# Designing a minibinder against general stress protein 26

The target was general stress protein 26 from Sphingomonadales, possibly a single domain of it.

Target sequence: MTAHGNPDDVWALLKKQPVAMMTTEEAGQLVSRPMYSILRPDENRIYFITRLSSGKVGDIGGTARINLAYSDPGKSDYVSLAATASTSQDRAKLGELWSMSAEAWLPEGPDGADTALITVTPDEAKLWDANSSSLLYVVKMLAAVARQSPPDGGKVETVTM

Starting binder: PSAEYRAAFFAYLLVVLDETDDPVDRAKSVRAYELVMERAPPDADLDDLIRAHVRTLKALRAQ

Every structure and binding effect described here was a computational prediction, not a measurement.

## 1. Mutant A8K/R55T

Neither the binder's Ala8, in helix 1, nor its Arg55, in helix 3, touched the target steadily. A8K/R55T gave a better predicted binder and became the reference. Lys8 formed a salt bridge with target Asp72, hydrogen-bonded to the Lys16 backbone and lay against Gln17, while Thr55 only grazed target Met100. The lysine's reach and charge probably helped, despite nearby target Lys75, although neither substitution was tested alone.

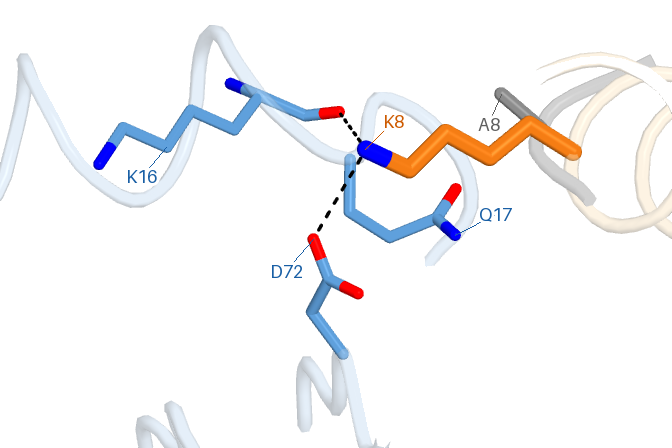
A8K with target Lys16, Gln17 and Asp72 (old side chain gray, new orange, target residues blue). Only one of the repeated predictions is pictured each time, with dashes for its possible hydrogen bonds; only those that persist from model to model count as bonds in the text.

## 2. Mutant D18S/I50V

Binder Asp18 (helix 1) rested against target Arg33, and Ile50 (helix 3) against target Tyr36 and Ser101. The D18S/I50V variant was predicted to bind less well than the reference. Ser18 touched Pro34 instead, and Val50 no longer reached Tyr36, so both shorter side chains may have cost useful contact.

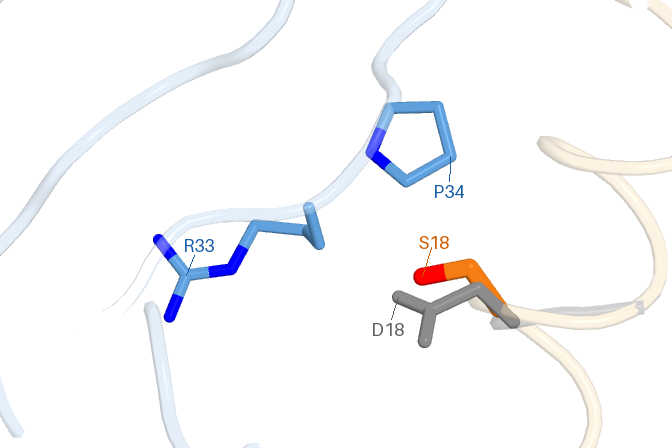
D18S with target Arg33 and Pro34.

## 3. Mutant K8E/A11H

Binder Lys8 paired with target Asp72, and Ala11, a turn along helix 1, touched target Val19. The computed effect of K8E/A11H was strongly unfavorable. Glu8 lost the salt bridge and backbone hydrogen bond, while His11 still met Val19. Placing an acid near Asp72 was a likely cause, though the bulkier histidine may have contributed.

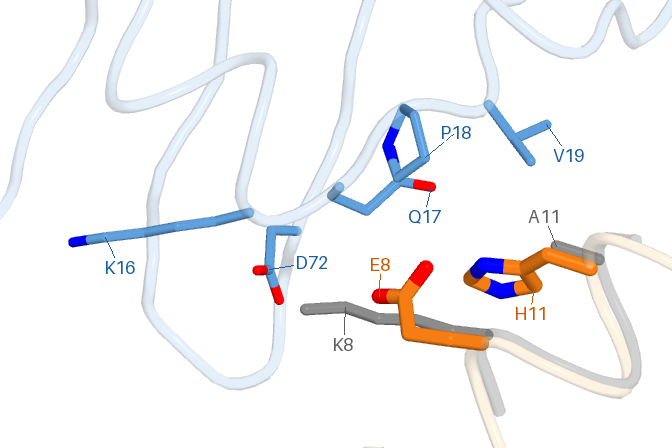
K8E/A11H with target Lys16, Gln17, Pro18, Val19 and Asp72.

## 4. Mutant V15T/D18Y

Binder Val15, in helix 1, nestled among target Val19, Pro34, Met35, Tyr36 and Trp105, while Asp18 met target Arg33. In a word, the prediction for V15T/D18Y was worse. Thr15 lost Trp105, and Tyr18 exchanged Arg33 for Pro34. Threonine resembles valine in shape, but its hydroxyl may have suited this nonpolar patch poorly.

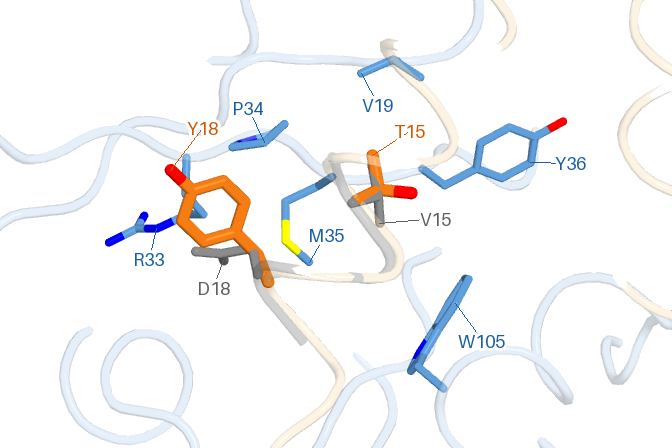
V15T/D18Y with target Val19, Arg33, Pro34, Met35, Tyr36 and Trp105.

## 5. Mutant Y12F/L46F

Binder Tyr12 (helix 1) contacted target Tyr36, Ser101 and Trp105 and hydrogen-bonded to the Ser101 backbone; Leu46 (helix 3) touched target Pro18. Y12F/L46F made predicted binding little different, and the reference stood. Phe12 additionally reached Ala104, and Phe46 reached Tyr36. This extra packing perhaps offset the loss of the hydrogen bond and of binder Lys8's salt bridge.

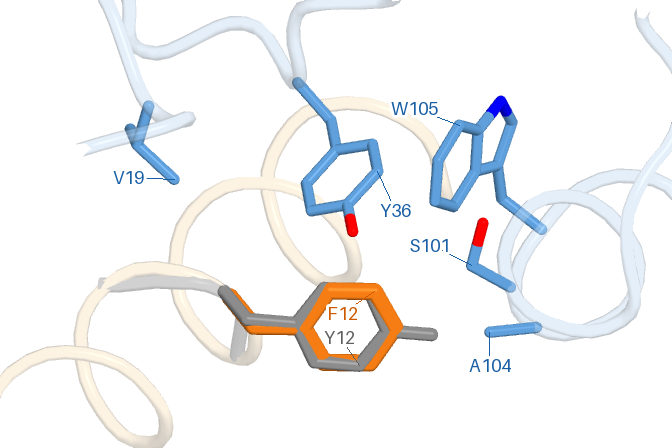
Y12F with target Val19, Tyr36, Ser101, Ala104 and Trp105.

## 6. Mutant K8Y/K58A

Binder Lys8 and Lys58, the latter in helix 3, formed salt bridges with target Asp72 and Glu103, respectively. Carrying K8Y/K58A, the modelled complex appeared less stable than the reference. Tyr8 hydrogen-bonded to Asp72, but Ala58 made no lasting contact. A neutral hydrogen bond apparently could not make up for the lost charge pairs.

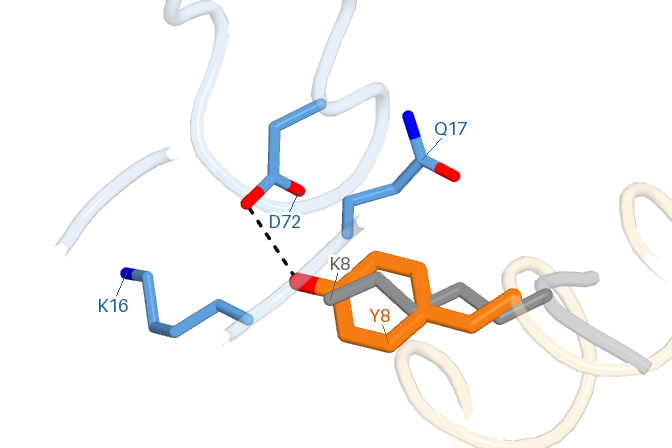
K8Y with target Lys16, Gln17 and Asp72.

## 7. Mutant R51S/V54I

In helix 3, binder Arg51 and Val54 both leaned on target Met100. R51S/V54I brought essentially no change in predicted binding and was not retained. Ser51 lost contact, whereas Ile54 spread across target Met100, Ser101, Glu103 and Ala104. Gains and losses may have cancelled.

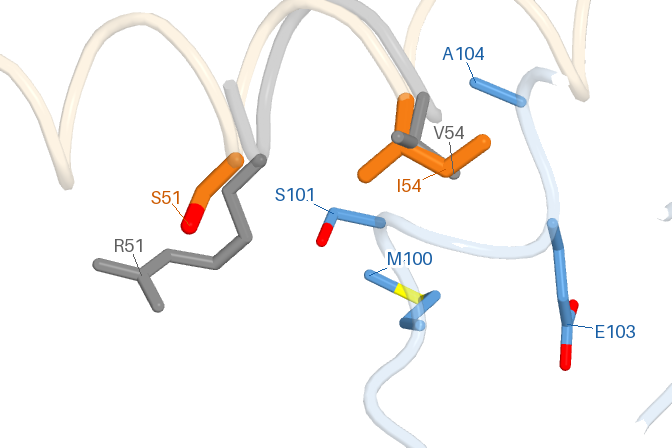
R51S/V54I with target Met100, Ser101, Glu103 and Ala104.

## 8. Mutant L57D/K58F

Binder Leu57 (helix 3) covered target Ala104, and Lys58 paired with target Glu103. The L57D/K58F variant was expected to be far less able to bind. It could not be placed reliably on the target. Putting a charge against nonpolar Ala104 while removing the neighboring salt bridge offered a plausible explanation.

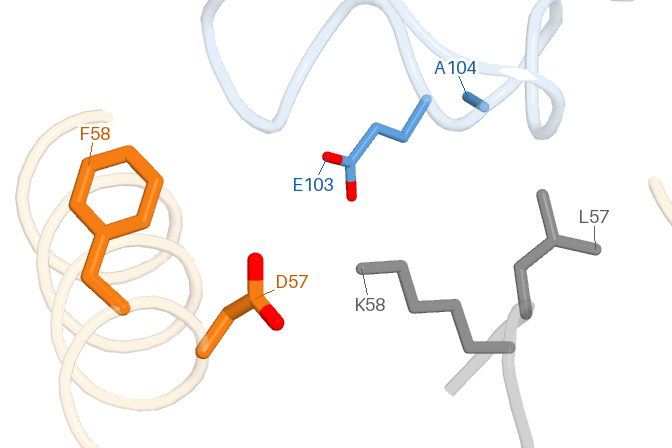
L57D/K58F, overlaid on the reference pose, with target Glu103 and Ala104.

## 9. Mutant L14Q/H53F

Binder Leu14 (helix 1) only brushed target Pro34, and His53 (helix 3) had no consistent target contact. The computed effect of L14Q/H53F was favorable, and this mutant became the reference. Gln14 settled against Pro34, and Phe53 lightly touched target Ala104. These small changes did not clearly explain the gain or show which substitution mattered.

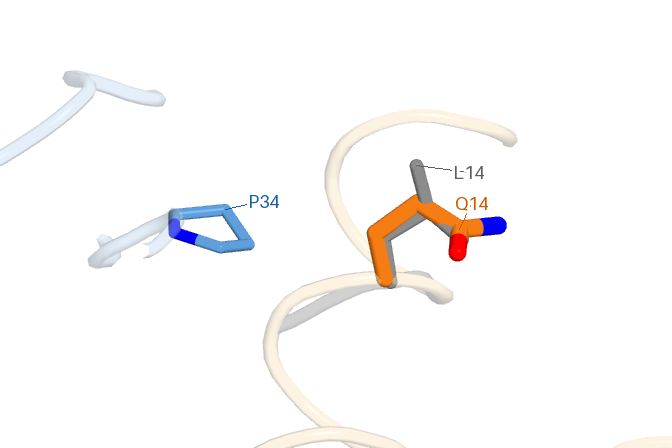
L14Q with target Pro34.

## 10. Mutant A11V/R51W

Binder Ala11 touched target Val19, and binder Arg51 touched target Met100. Put briefly, the prediction for A11V/R51W was much worse. Both replacements kept their partners, but binder Lys8 lost target Gln17 and Asp72. Added bulk may have shifted helix 1, although the contacts did not single out either substitution.

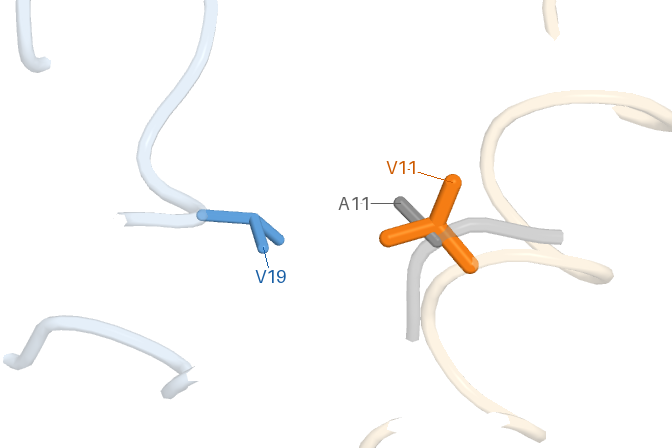
A11V with target Val19.

## 11. Mutant E19D/R61K

Binder Glu19, in helix 1, hydrogen-bonded to target Thr50, lay against Trp105 and formed salt bridges with target Arg51 and Lys56. Binder Arg61, in helix 3, hydrogen-bonded to the target's Ala104 backbone. E19D/R61K made predicted binding much weaker. Lys61 preserved its bond, and Asp19 gained one to Trp105 but lost the bridge to target Arg51. Aspartate was perhaps too short, though the contacts hardly accounted for so large a decline.

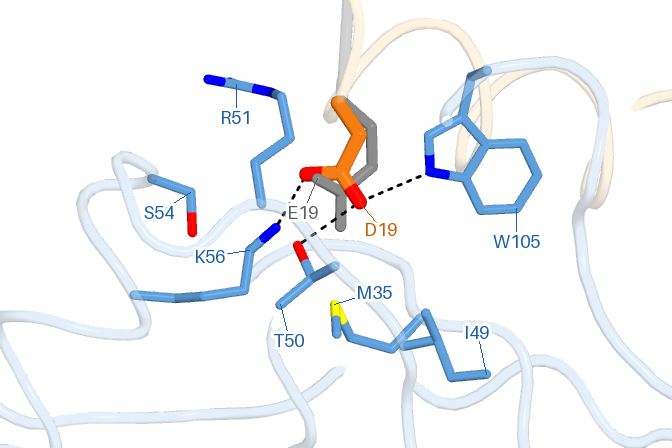
E19D with target Met35, Ile49, Thr50, Arg51, Ser54, Lys56 and Trp105.

## 12. Mutant A11D/V15F

Binder Ala11 and Val15 both touched target Val19, with Val15 also contacting the patch around Trp105. With A11D/V15F, the modelled complex appeared less stable than the reference. Asp11 gained a hydrogen bond to target Gln17, but Phe15 lost Val19, and binder Val16 lost Trp105. The ring may have been too large to seat properly.

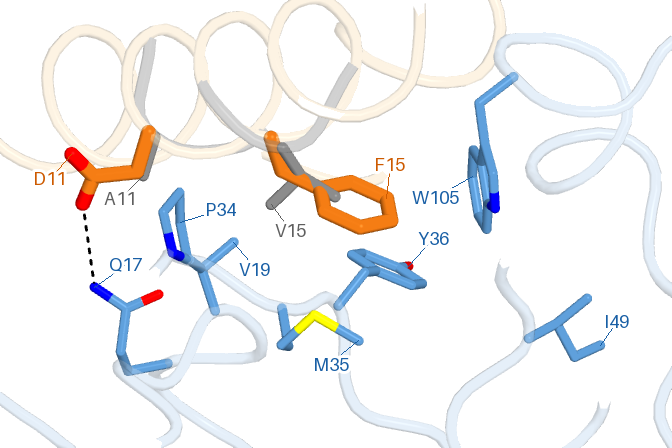
A11D/V15F with target Gln17, Val19, Pro34, Met35, Tyr36, Ile49 and Trp105.

## 13. Mutant K8L/E19I

Binder Lys8 paired with target Asp72, and Glu19 with target Arg51 and Lys56. K8L/E19I gave a far worse predicted binder. No dependable binding arrangement emerged, probably because nonpolar side chains could supply neither the salt bridges nor their accompanying hydrogen bonds.

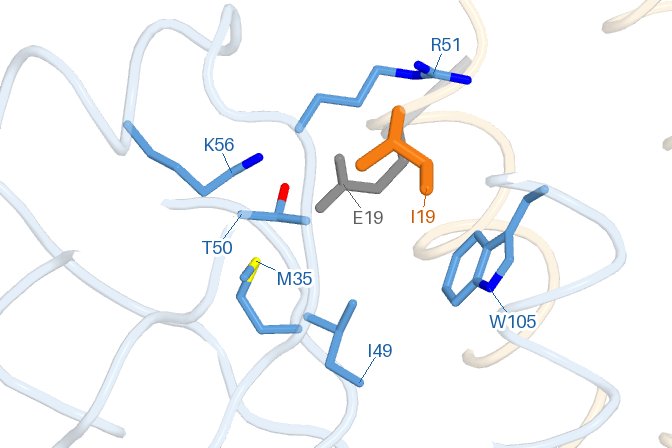
E19I with target Met35, Ile49, Thr50, Arg51, Lys56 and Trp105.

## 14. Mutant E4K/E19R

Binder Glu4, early in helix 1, paired with target Lys75 while lying near Asp72; Glu19 engaged target Thr50, Arg51 and Lys56. The E4K/E19R variant was predicted to be much less able to bind. Lys4 made no persistent contact. Arg19 hydrogen-bonded to the target's Pro34 backbone but sat near Lys56, suggesting that repulsion had replaced attraction.

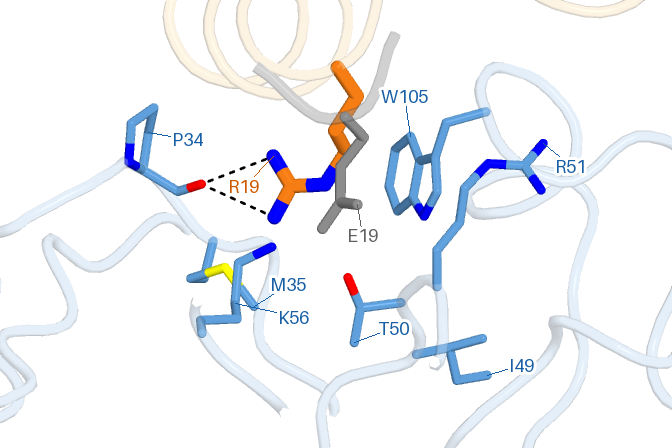
E19R with target Pro34, Met35, Ile49, Thr50, Arg51, Lys56 and Trp105.

## 15. Mutant Y12M/E19H

Binder Tyr12 lay against target Tyr36, Ser101 and Trp105, and Glu19 bridged to target Arg51 and Lys56. The computed effect of Y12M/E19H was severely unfavorable. The binder's position became uncertain, plausibly because methionine lacked the aromatic ring and histidine the negative charge.

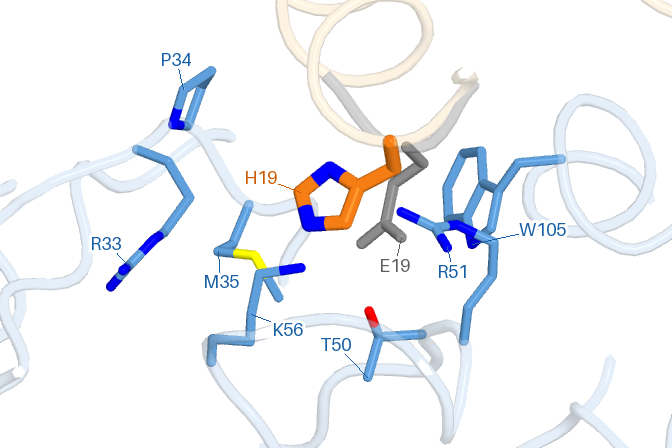
E19H, overlaid on the reference pose, with target Arg33, Pro34, Met35, Thr50, Arg51, Lys56 and Trp105.

## 16. Mutant Y12F/K58R

Binder Tyr12 hydrogen-bonded to the backbone of target Ser101, and Lys58 paired with target Glu103. In a word, the prediction for Y12F/K58R was neutral, leaving the reference unchanged. Phe12 kept the ring contacts and again reached target Ala104, while Arg58 maintained the salt bridge. The tyrosine hydroxyl therefore seemed dispensable.

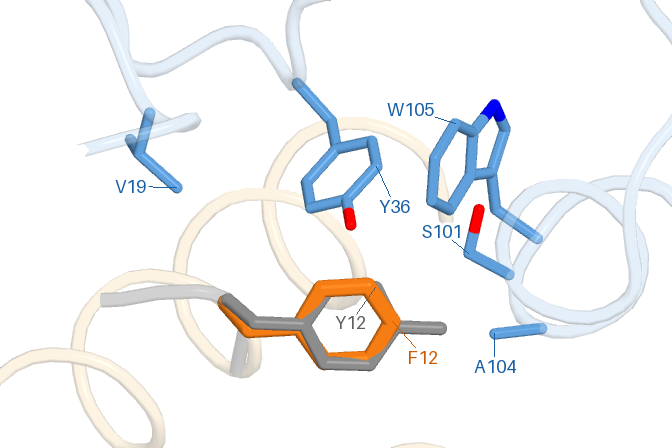
Y12F with target Val19, Tyr36, Ser101, Ala104 and Trp105.

## 17. Mutant Q14M/D18M

Binder Gln14 touched target Pro34, and Asp18 touched target Arg33. Q14M/D18M made predicted binding weaker. Met14 retained Pro34, and Met18 contacted Arg33, Pro34 and Lys56. Broader contact did not help, perhaps because an acid better complemented these basic target residues.

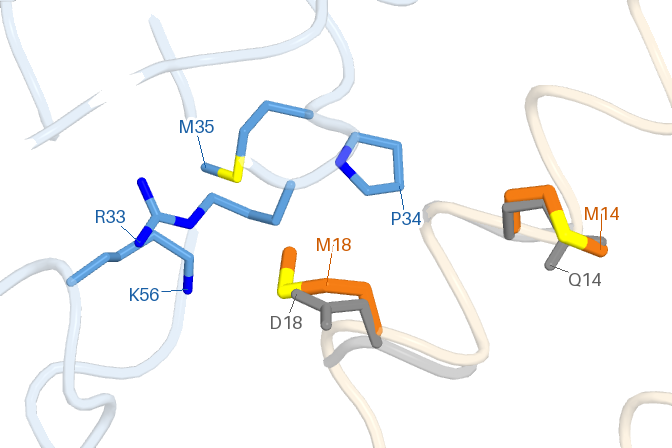
Q14M/D18M with target Arg33, Pro34, Met35 and Lys56.

## The final design

The best design was that of mutant 9, carrying A8K/L14Q/H53F/R55T. It was predicted to bind far better than the starting binder, with a confidently modelled interface.

Final binder: PSAEYRAKFFAYLQVVLDETDDPVDRAKSVRAYELVMERAPPDADLDDLIRAFVTTLKALRAQ

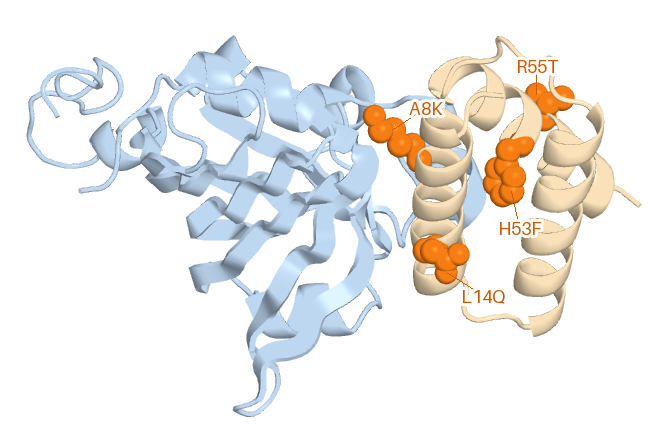
The final complex, with the target pale blue, the binder pale orange and side chains differing from the start as orange spheres.

## What the predictions favored

Binder helices 1 and 3 carried the interface, and paired substitutions made each preference an inference. In helix 1, the predictions favored lysine at position 8 for target Asp72, aspartate at 18 beside target Arg33, and especially glutamate at 19 for target Thr50, Arg51 and Lys56. Every mutant that replaced Glu19, even with aspartate, fared far worse. The nonpolar surface from target Val19 to Trp105 was best matched by a small alanine at binder position 11, an aromatic ring at 12 and valine at 15.

In helix 3, the predictions favored nonpolar side chains at positions 50, 54 and 57 and a positive charge at 58 for target Glu103. Gln14, Phe53 and Thr55 were worth retaining, though their individual contributions remained unknown. The changes to avoid were removing or reversing the paired charges, enlarging positions 11 or 15, and introducing polar groups at 15 or 57.